The starting design is a 63-residue minibinder that lays its second helix across the strands and neighbouring loops of its target, a ricin B lectin domain-containing protein from Aspergillaceae. Every structure and binding outcome here is a computed prediction, not a measurement.

Starting design: RYRGSGEGMTRREQVEDVRELLERAKVTPGIRAHVARHAIEDYDLSPEDRAELEAEVAAILAA

Target: MMRSYLLAGLFAALCTPTYGLVFHDRLTQEVDGSKLSVLHGVDAETSVKFGSRTDSQTAGWKFDTDGYSDDQAIITPLSSSSTLACAVGSKCKLDLDGHPQVYRVTRVDQTNPIFTLQDVETSLYVSRSSDLNLELTEEQSDSTHFQLEKITGNDA

The predicted pose of the binder on its target:
């Protein structure tokens, strides 16, 4: 049997240009009994912090895997072309001009859409800070577990 | 392919799109299974197709 020819044919079909996966969600956590969303552009154009708003214009995040591995995405506000940028030792912010930071998006629950977000370059986890900002941490915890919630209805 | 809605797609195209996602999700389930669920929710699938595809997603996530 000519397995190498079949694999080459299948490989060519699988390597045919396809678009990456694109979707958008809110990023939420339970904080002190309340569900909070990661918001963008509230205090300043580049600000990223938790809050109670749920509308797509301030809480919506686009994940785009095009050009990366299937589990790797850039993360952008639904309403702008900026990207989520997290530097070691600083709170995360939106990057308006730079090279996008890539995150490995890993499911951590079999039933609920709960994921970790790891900076591919450092393998550090995006986490909620005590000030309700985002920061990078070395260890996984409840603060690194984000529910990716579909945006529906009037919040869209 | 899924882009947040099924606009401009036939029902057959929507089913095929989800099935392609599920085949890839069997290898790498995280994002692909998540997008498949979004597509199943947003597409205008028949009740039979929706039930079948939802069961397939659940099976992949349980594996």
């Amino acid at each position: 049997m000519m397995r190498s020819y079949l694999l080459a044919g299948l490989f060519a079909a699988l390597c045919t240009p396809t678009y990456g996966l694109v979707f958008h969600d809110r990023l939420t956590q339970e904080v002190d009994g309340s569900k909070l969303s990661v918001l963008h552009g509230v205090d300043a154009e580049t600000s990223v912090k938790f809050g109670s708003r749920t509308d797509s214009q301030t809480a919506g995040w686009k994940f785009d895997t095009d050009g990366y591995s299937d589990d790797q995405a850039i993360i952008t506000p639904l309403s702008s072309s900026s990207t989520l940028a997290c530097a070691v030792g600083s709170k995360c912010k939106l990057d308006l001009d730079g090279h996008p930071q890539v995150y490995r998006v890993t499911r951590v629950d079999q039933t609920n859409p709960i994921f970790t977000l790891q900076d591919v370059e450092t393998s550090l986890y995006v986490s909620r800070s005590s000030d309700l900002n985002l920061e990078l941490t070395e260890e996984q915890s409840d603060s690194t577990h984000f529910q990716l919630e579909k945006i529906t209805g009037n919040d869209a | 392919r899924y882009r947040g809605s099924g606009e401009g797609m036939t029902r057959r195209e929507q089913v095929e799109d989800v099935r392609e996602l599920l085949e890839r999700a069997k290898v790498t389930p995280g994002i692909r299974a998540h997008v498949a669920r979004h597509a199943i929710e947003d597409y205008d699938l028949s009740p039979e197709d929706r039930a079948e595809l939802e069961a397939e997603v659940a099976a992949i996530l349980a594996a």

On that helix, the binder's I31, H34 and V35 gather around the target's F23. The binder's H34 and H38 hydrogen-bond to target D25, while its R32 and D42 form salt bridges with target D70 and K150, respectively. Away from the helix, binder R1 rests against target Y19. Each candidate carries one substitution in the binder and is compared with the running best, initially this design.

Is the G4A candidate better, worse or tied?

Prediction: Tied. Position 4 lies in the binder's N-terminal loop, where neither glycine nor alanine keeps in contact with the target. The added methyl group seems to have nothing to engage, and glycine stays.

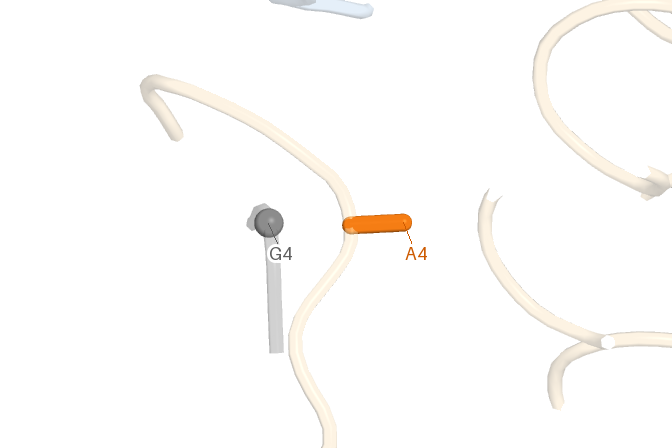
G4A, with the old binder laid onto the new pose and no target residue near enough to draw; close-ups show the old side chain in gray, the new in orange and target residues in blue. Each close-up shows one of several predicted models, with close polar atoms joined by dashes; the discussion ignores those that don't recur across predictions.

What does D42N do to the binder's affinity for the target?

Prediction: Lowers it sharply. On helix 2, aspartate forms a salt bridge with target K150, whereas the similarly sized but neutral asparagine offers only a hydrogen bond. That weaker pairing may contribute, though the contacts alone do not account for so large a drop. D42 stays.

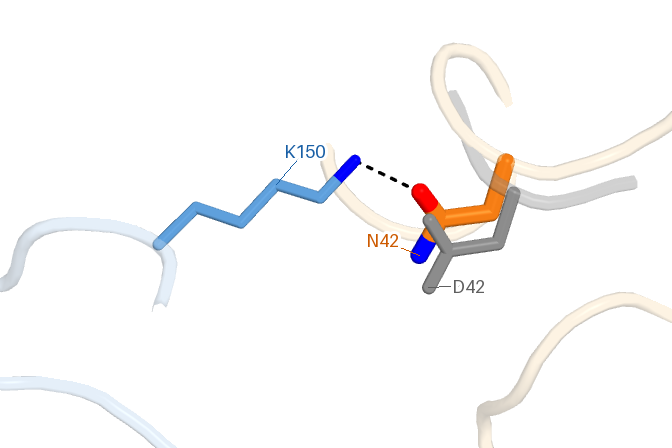
D42N beside target K150.

In your view, is H38R a gain or a loss for binding?

Prediction: Seemingly neither. Arginine replaces histidine's hydrogen bond to target D25 with a salt bridge and still lies against target K150. Binder R32 gains a hydrogen bond to the backbone of target Y19, while binder E41 loses touch with K150. One polar partner for D25 appears to serve about as well as the other, and H38 stays.

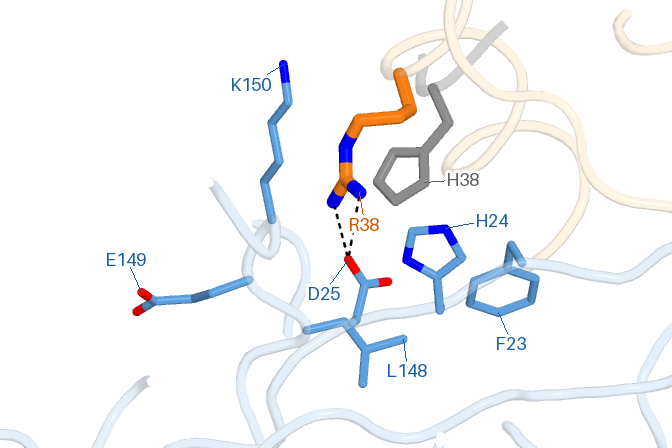
H38R among target F23, H24, D25, L148, E149 and K150.

How would you tag the D42E candidate: better, worse or tie?

Prediction: Worse. Glutamate keeps the salt bridge to target K150 and adds side-chain contact with it. Binder E41 also pairs with that lysine, and binder I31 reaches target T65. These gains do not explain the loss, but they suggest that negative charge is not enough here; perhaps the longer side chain fits less well. Aspartate is retained.

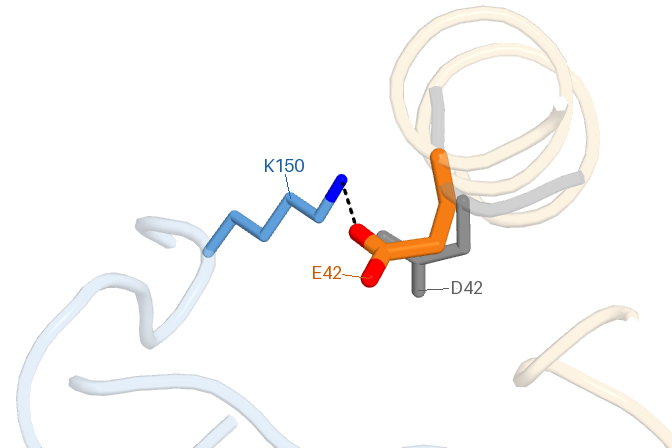
D42E next to target K150.

What happens to affinity with A62V?

Prediction: Nothing meaningful. Near the end of helix 3, alanine only grazes target Q110, and valine does the same. Extra nonpolar bulk probably buries little at this fringe of the interface, so A62 remains.

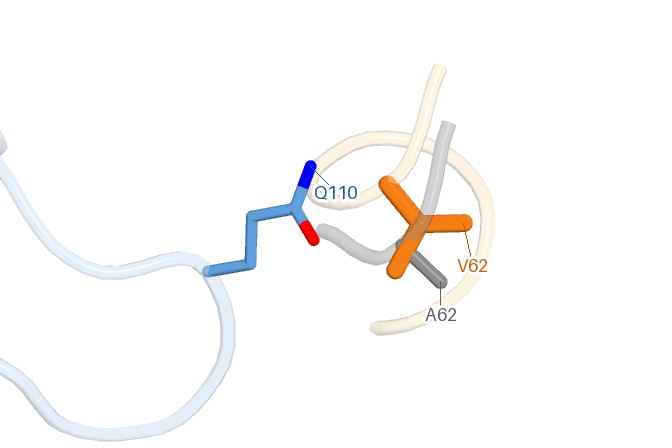
A62V near target Q110.

Would you call V35T a gain or a loss for binding?

Prediction: Seemingly a loss. Valine on helix 2 nestles against target L21 and F23, but threonine keeps only L21. Binder I31 also leaves F23 and picks up target T65. Threonine has nearly valine's shape, so the likely trouble is its hydroxyl group, a poor match for this hydrophobic patch. V35 stays.

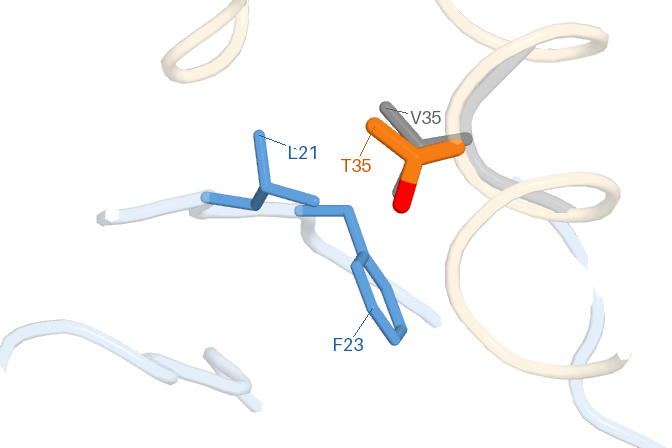
V35T with target L21 and F23.

Is the I31R candidate better, worse or tied?

Prediction: Far worse. Isoleucine at the start of helix 2 fits against target F23, D71 and V105. With arginine, the binder cannot be placed reliably on the target, so there are no new contacts to interpret. A long, charged side chain is presumably hard to accommodate in this largely nonpolar spot. I31 is kept.

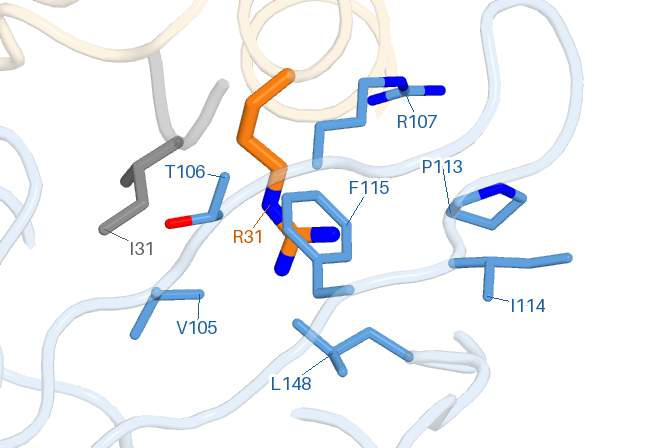
I31R laid onto the earlier design's pose, near target V105, R107, P113, F115 and L148.

What does V35A do to affinity?

Prediction: Nothing meaningful; it holds steady. Alanine still reaches both target L21 and F23. Binder Y2 and R32 gain hydrogen bonds to the target's backbone, while binder I31 loses contact with target D71. Taken with the threonine result, this suggests that being nonpolar matters more at position 35 than filling valine's whole volume. V35 remains.

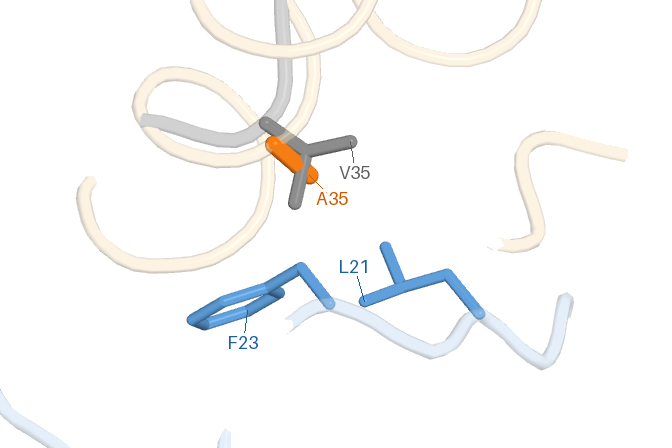
V35A with target L21 and F23.

Do you expect R3Y to be a gain or a loss for binding?

Prediction: Seemingly a gain. Arginine in the N-terminal loop has no lasting partner, whereas tyrosine hydrogen-bonds to target Y19 and lies against both it and target L21. Binder R1 now makes backbone-to-backbone hydrogen bonds with target G20 and V22, and binder Y2 meets V22. A ring that offers both nonpolar surface and a hydroxyl appears to settle the whole terminus onto the target. This candidate becomes the running best.

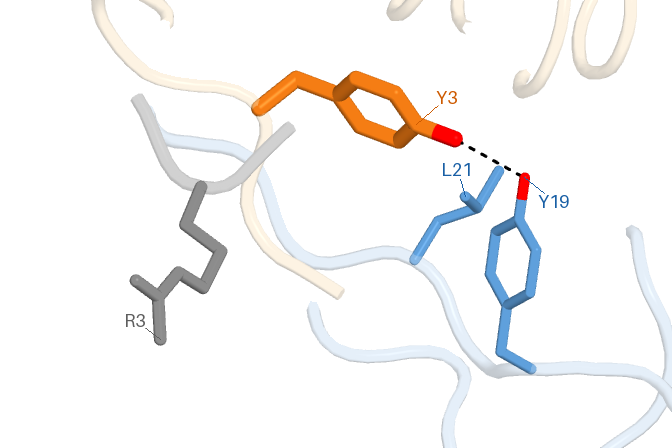
R3Y beside target Y19 and L21.

Which tag fits the H38F candidate: better, worse or tie?

Prediction: Far worse. Phenylalanine sits against target D25 and K150 but cannot supply histidine's hydrogen bond to D25. A new salt bridge between binder E41 and K150 does not compensate. Covering a carboxylate without giving it a polar partner is probably costly, which fits the tolerance for arginine here. H38 stays.

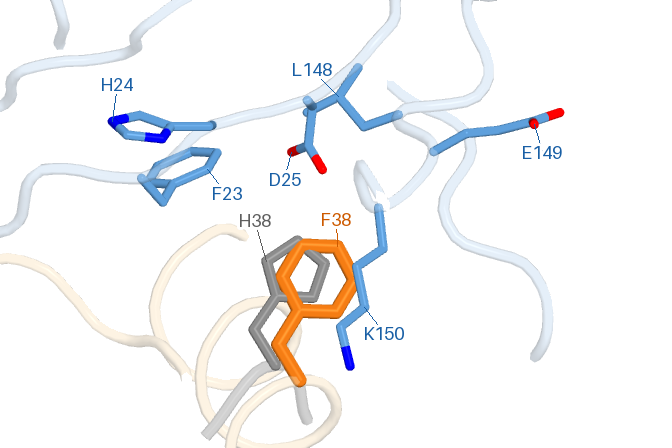
H38F among target F23, H24, D25, L148, E149 and K150.

How does R32F affect the binder's affinity?

Prediction: It holds steady. On helix 2, phenylalanine gives up the salt bridge to target D70 but still touches that residue and also meets target L21. Binder T28 reaches target D71, and binder Y3 gains a backbone hydrogen bond with target V22. These contacts may offset the lost charge pair. The running best keeps R32.

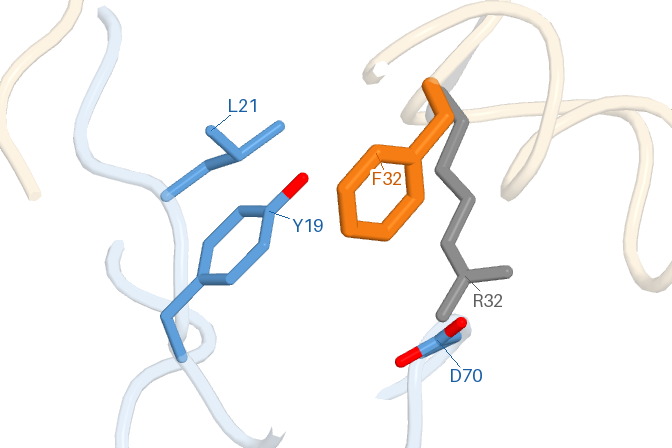
R32F near target Y19, L21 and D70.

In your view, is H38N a gain or a loss for binding?

Prediction: Seemingly a loss. Histidine hydrogen-bonds to target D25 and leans on target K150, while the shorter asparagine only brushes them. Binder E41 again pairs with K150 without rescuing the result. Position 38 appears to need reach as well as polarity, and histidine is retained.

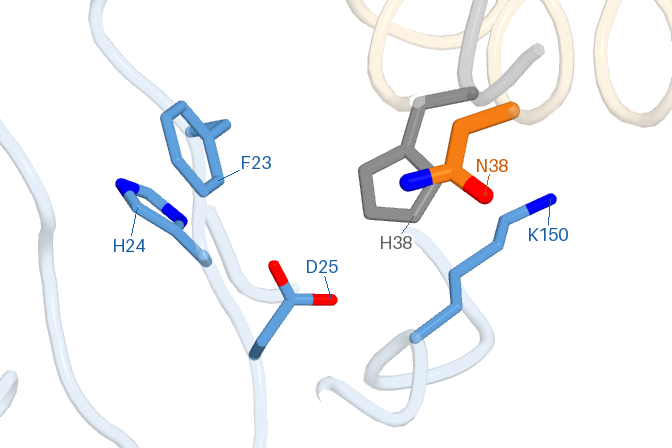
H38N with target F23, H24, D25 and K150.

Is the Y3W candidate better, worse or tied?

Prediction: Worse. Tryptophan loses tyrosine's hydrogen bond to target Y19 and its contacts with target Y19 and L21, and finds no stable replacement. Aromatic character alone seems insufficient; tyrosine's size, its hydroxyl or both probably matter. Y3 stays.

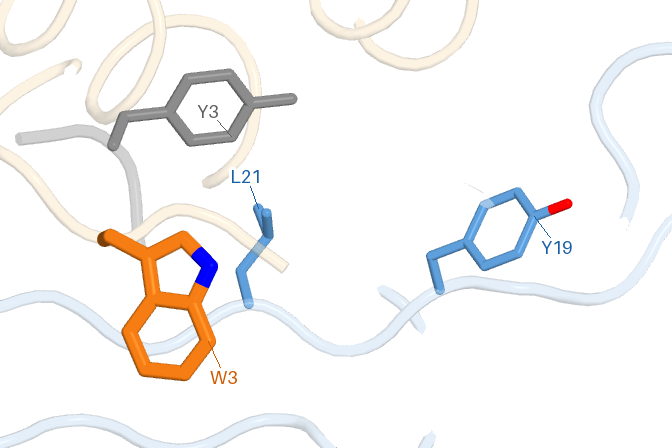
Y3W near target Y19 and L21.

What does R32V do to the binder's affinity for the target?

Prediction: Raises it. Valine drops the salt bridge to target D70 and rests against target L21 and D70. Binder R24 now contacts target L21 while the binder's own L21 draws away, and binder T28 meets target D71. Phenylalanine touches the same two target residues yet only ties, so valine's compactness may be what lets its neighbours settle in. This candidate becomes the running best, carrying R3Y/R32V.

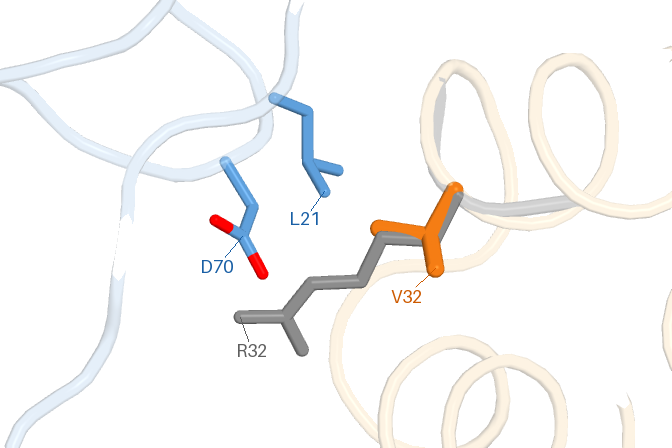
R32V beside target L21 and D70.

Would you call R1E a gain or a loss for binding?

Prediction: Seemingly a loss. Arginine lies along target Y19, and its backbone hydrogen-bonds to that of target G20 and V22. Glutamate holds none of these contacts. Although any residue has a backbone to offer, arginine's long side chain may be what keeps this one in position. R1 is kept.

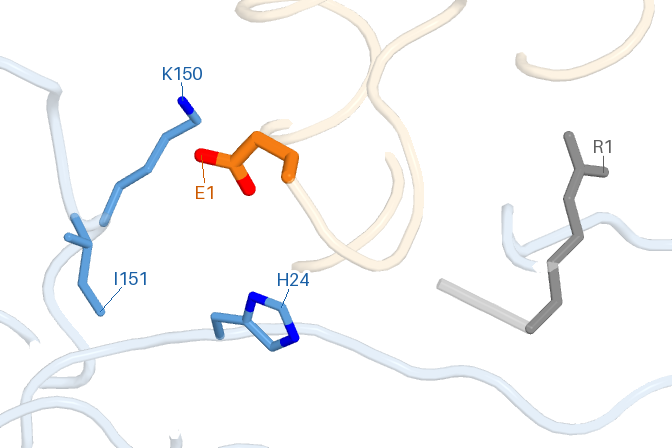
R1E, with the old binder laid onto the new pose, near target H24, K150 and I151.

How would you tag the L21F candidate: better, worse or tie?

Prediction: Worse. The binder's L21, on helix 1, only skims the target's L21. Phenylalanine makes fuller contact, but binder R1 loses its backbone hydrogen bond to target V22. The larger ring may disturb the seating of the N-terminus, costing more than it adds. Leucine stays.

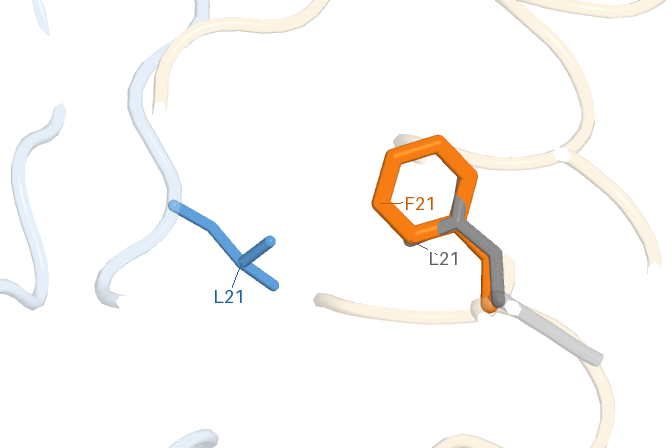
Binder L21F facing target L21.

What happens to affinity with R24L?

Prediction: It falls. In the running best, this helix 1 arginine lies against target Y19 and L21, hydrogen-bonds to the backbone of Y19 and forms a salt bridge with target D70. Leucine keeps only the nonpolar contact with Y19. The site seems to use both arginine's long stem and its charged tip, so R24 remains.

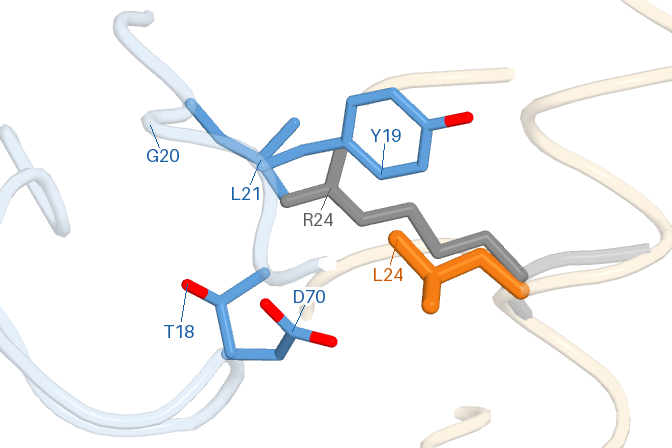
R24L among target T18, Y19, G20, L21 and D70.

Do you expect D42T to be a gain or a loss for binding?

Prediction: Seemingly neither; a wash. Threonine trades the salt bridge with target K150 for a hydrogen bond. Binder Y2 and Y3 gain contacts with target L21, V22 and H24, while binder V35 loses target L21. Asparagine makes the same trade and fares much worse, albeit in an earlier design, so charge alone cannot explain this position. D42 stays.

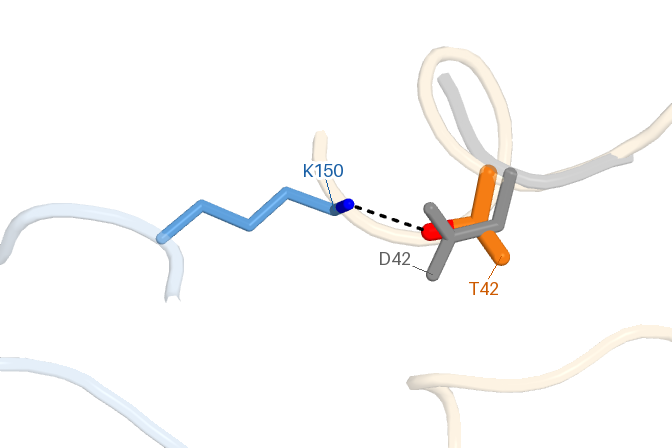
D42T beside target K150.

The best design overall is R3Y/R32V, predicted to bind far better than the starting design and modelled with a confident interface.

Final design: RYYGSGEGMTRREQVEDVRELLERAKVTPGIVAHVARHAIEDYDLSPEDRAELEAEVAAILAA

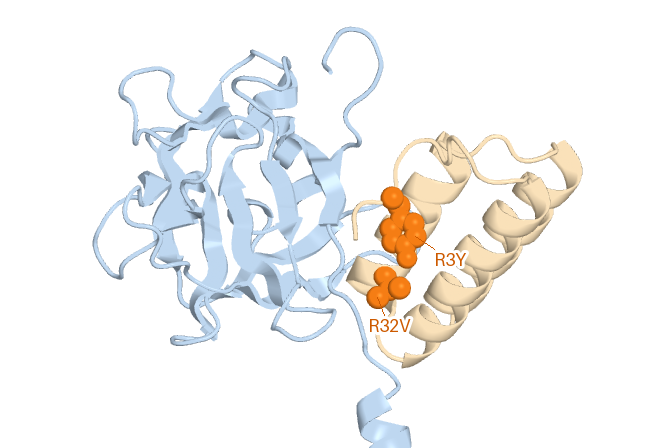
The whole final complex, with the target in pale blue, the binder in pale orange and the side chains that differ from the start as orange spheres.

For this target, the predictions favor a binder that covers the hydrophobic patch of target L21, F23 and V105 with modestly sized nonpolar side chains: isoleucine at binder position 31, valine at 32, and valine or alanine at 35. Arginine at 31 and threonine at 35 are best avoided. Binder H34 lies among target F23, P113, F115 and L148 and hydrogen-bonds to target D25, though no substitution tests its importance.

Further along the helix, the predictions favor a hydrogen-bond donor at binder position 38 long enough to reach target D25, either histidine or arginine, over phenylalanine or asparagine. Facing target K150, position 42 does best with aspartate or threonine and less well with glutamate or, especially, asparagine.

Around target Y19, they favor arginine at binder position 1, whose backbone pairs with target G20 and V22, tyrosine at 3, and arginine at 24, which also reaches target D70. Glutamate at 1, leucine at 24, and the bulkier tryptophan at 3 or phenylalanine at 21 all weaken predicted binding, while small changes at the outlying positions 4 and 62 make little difference.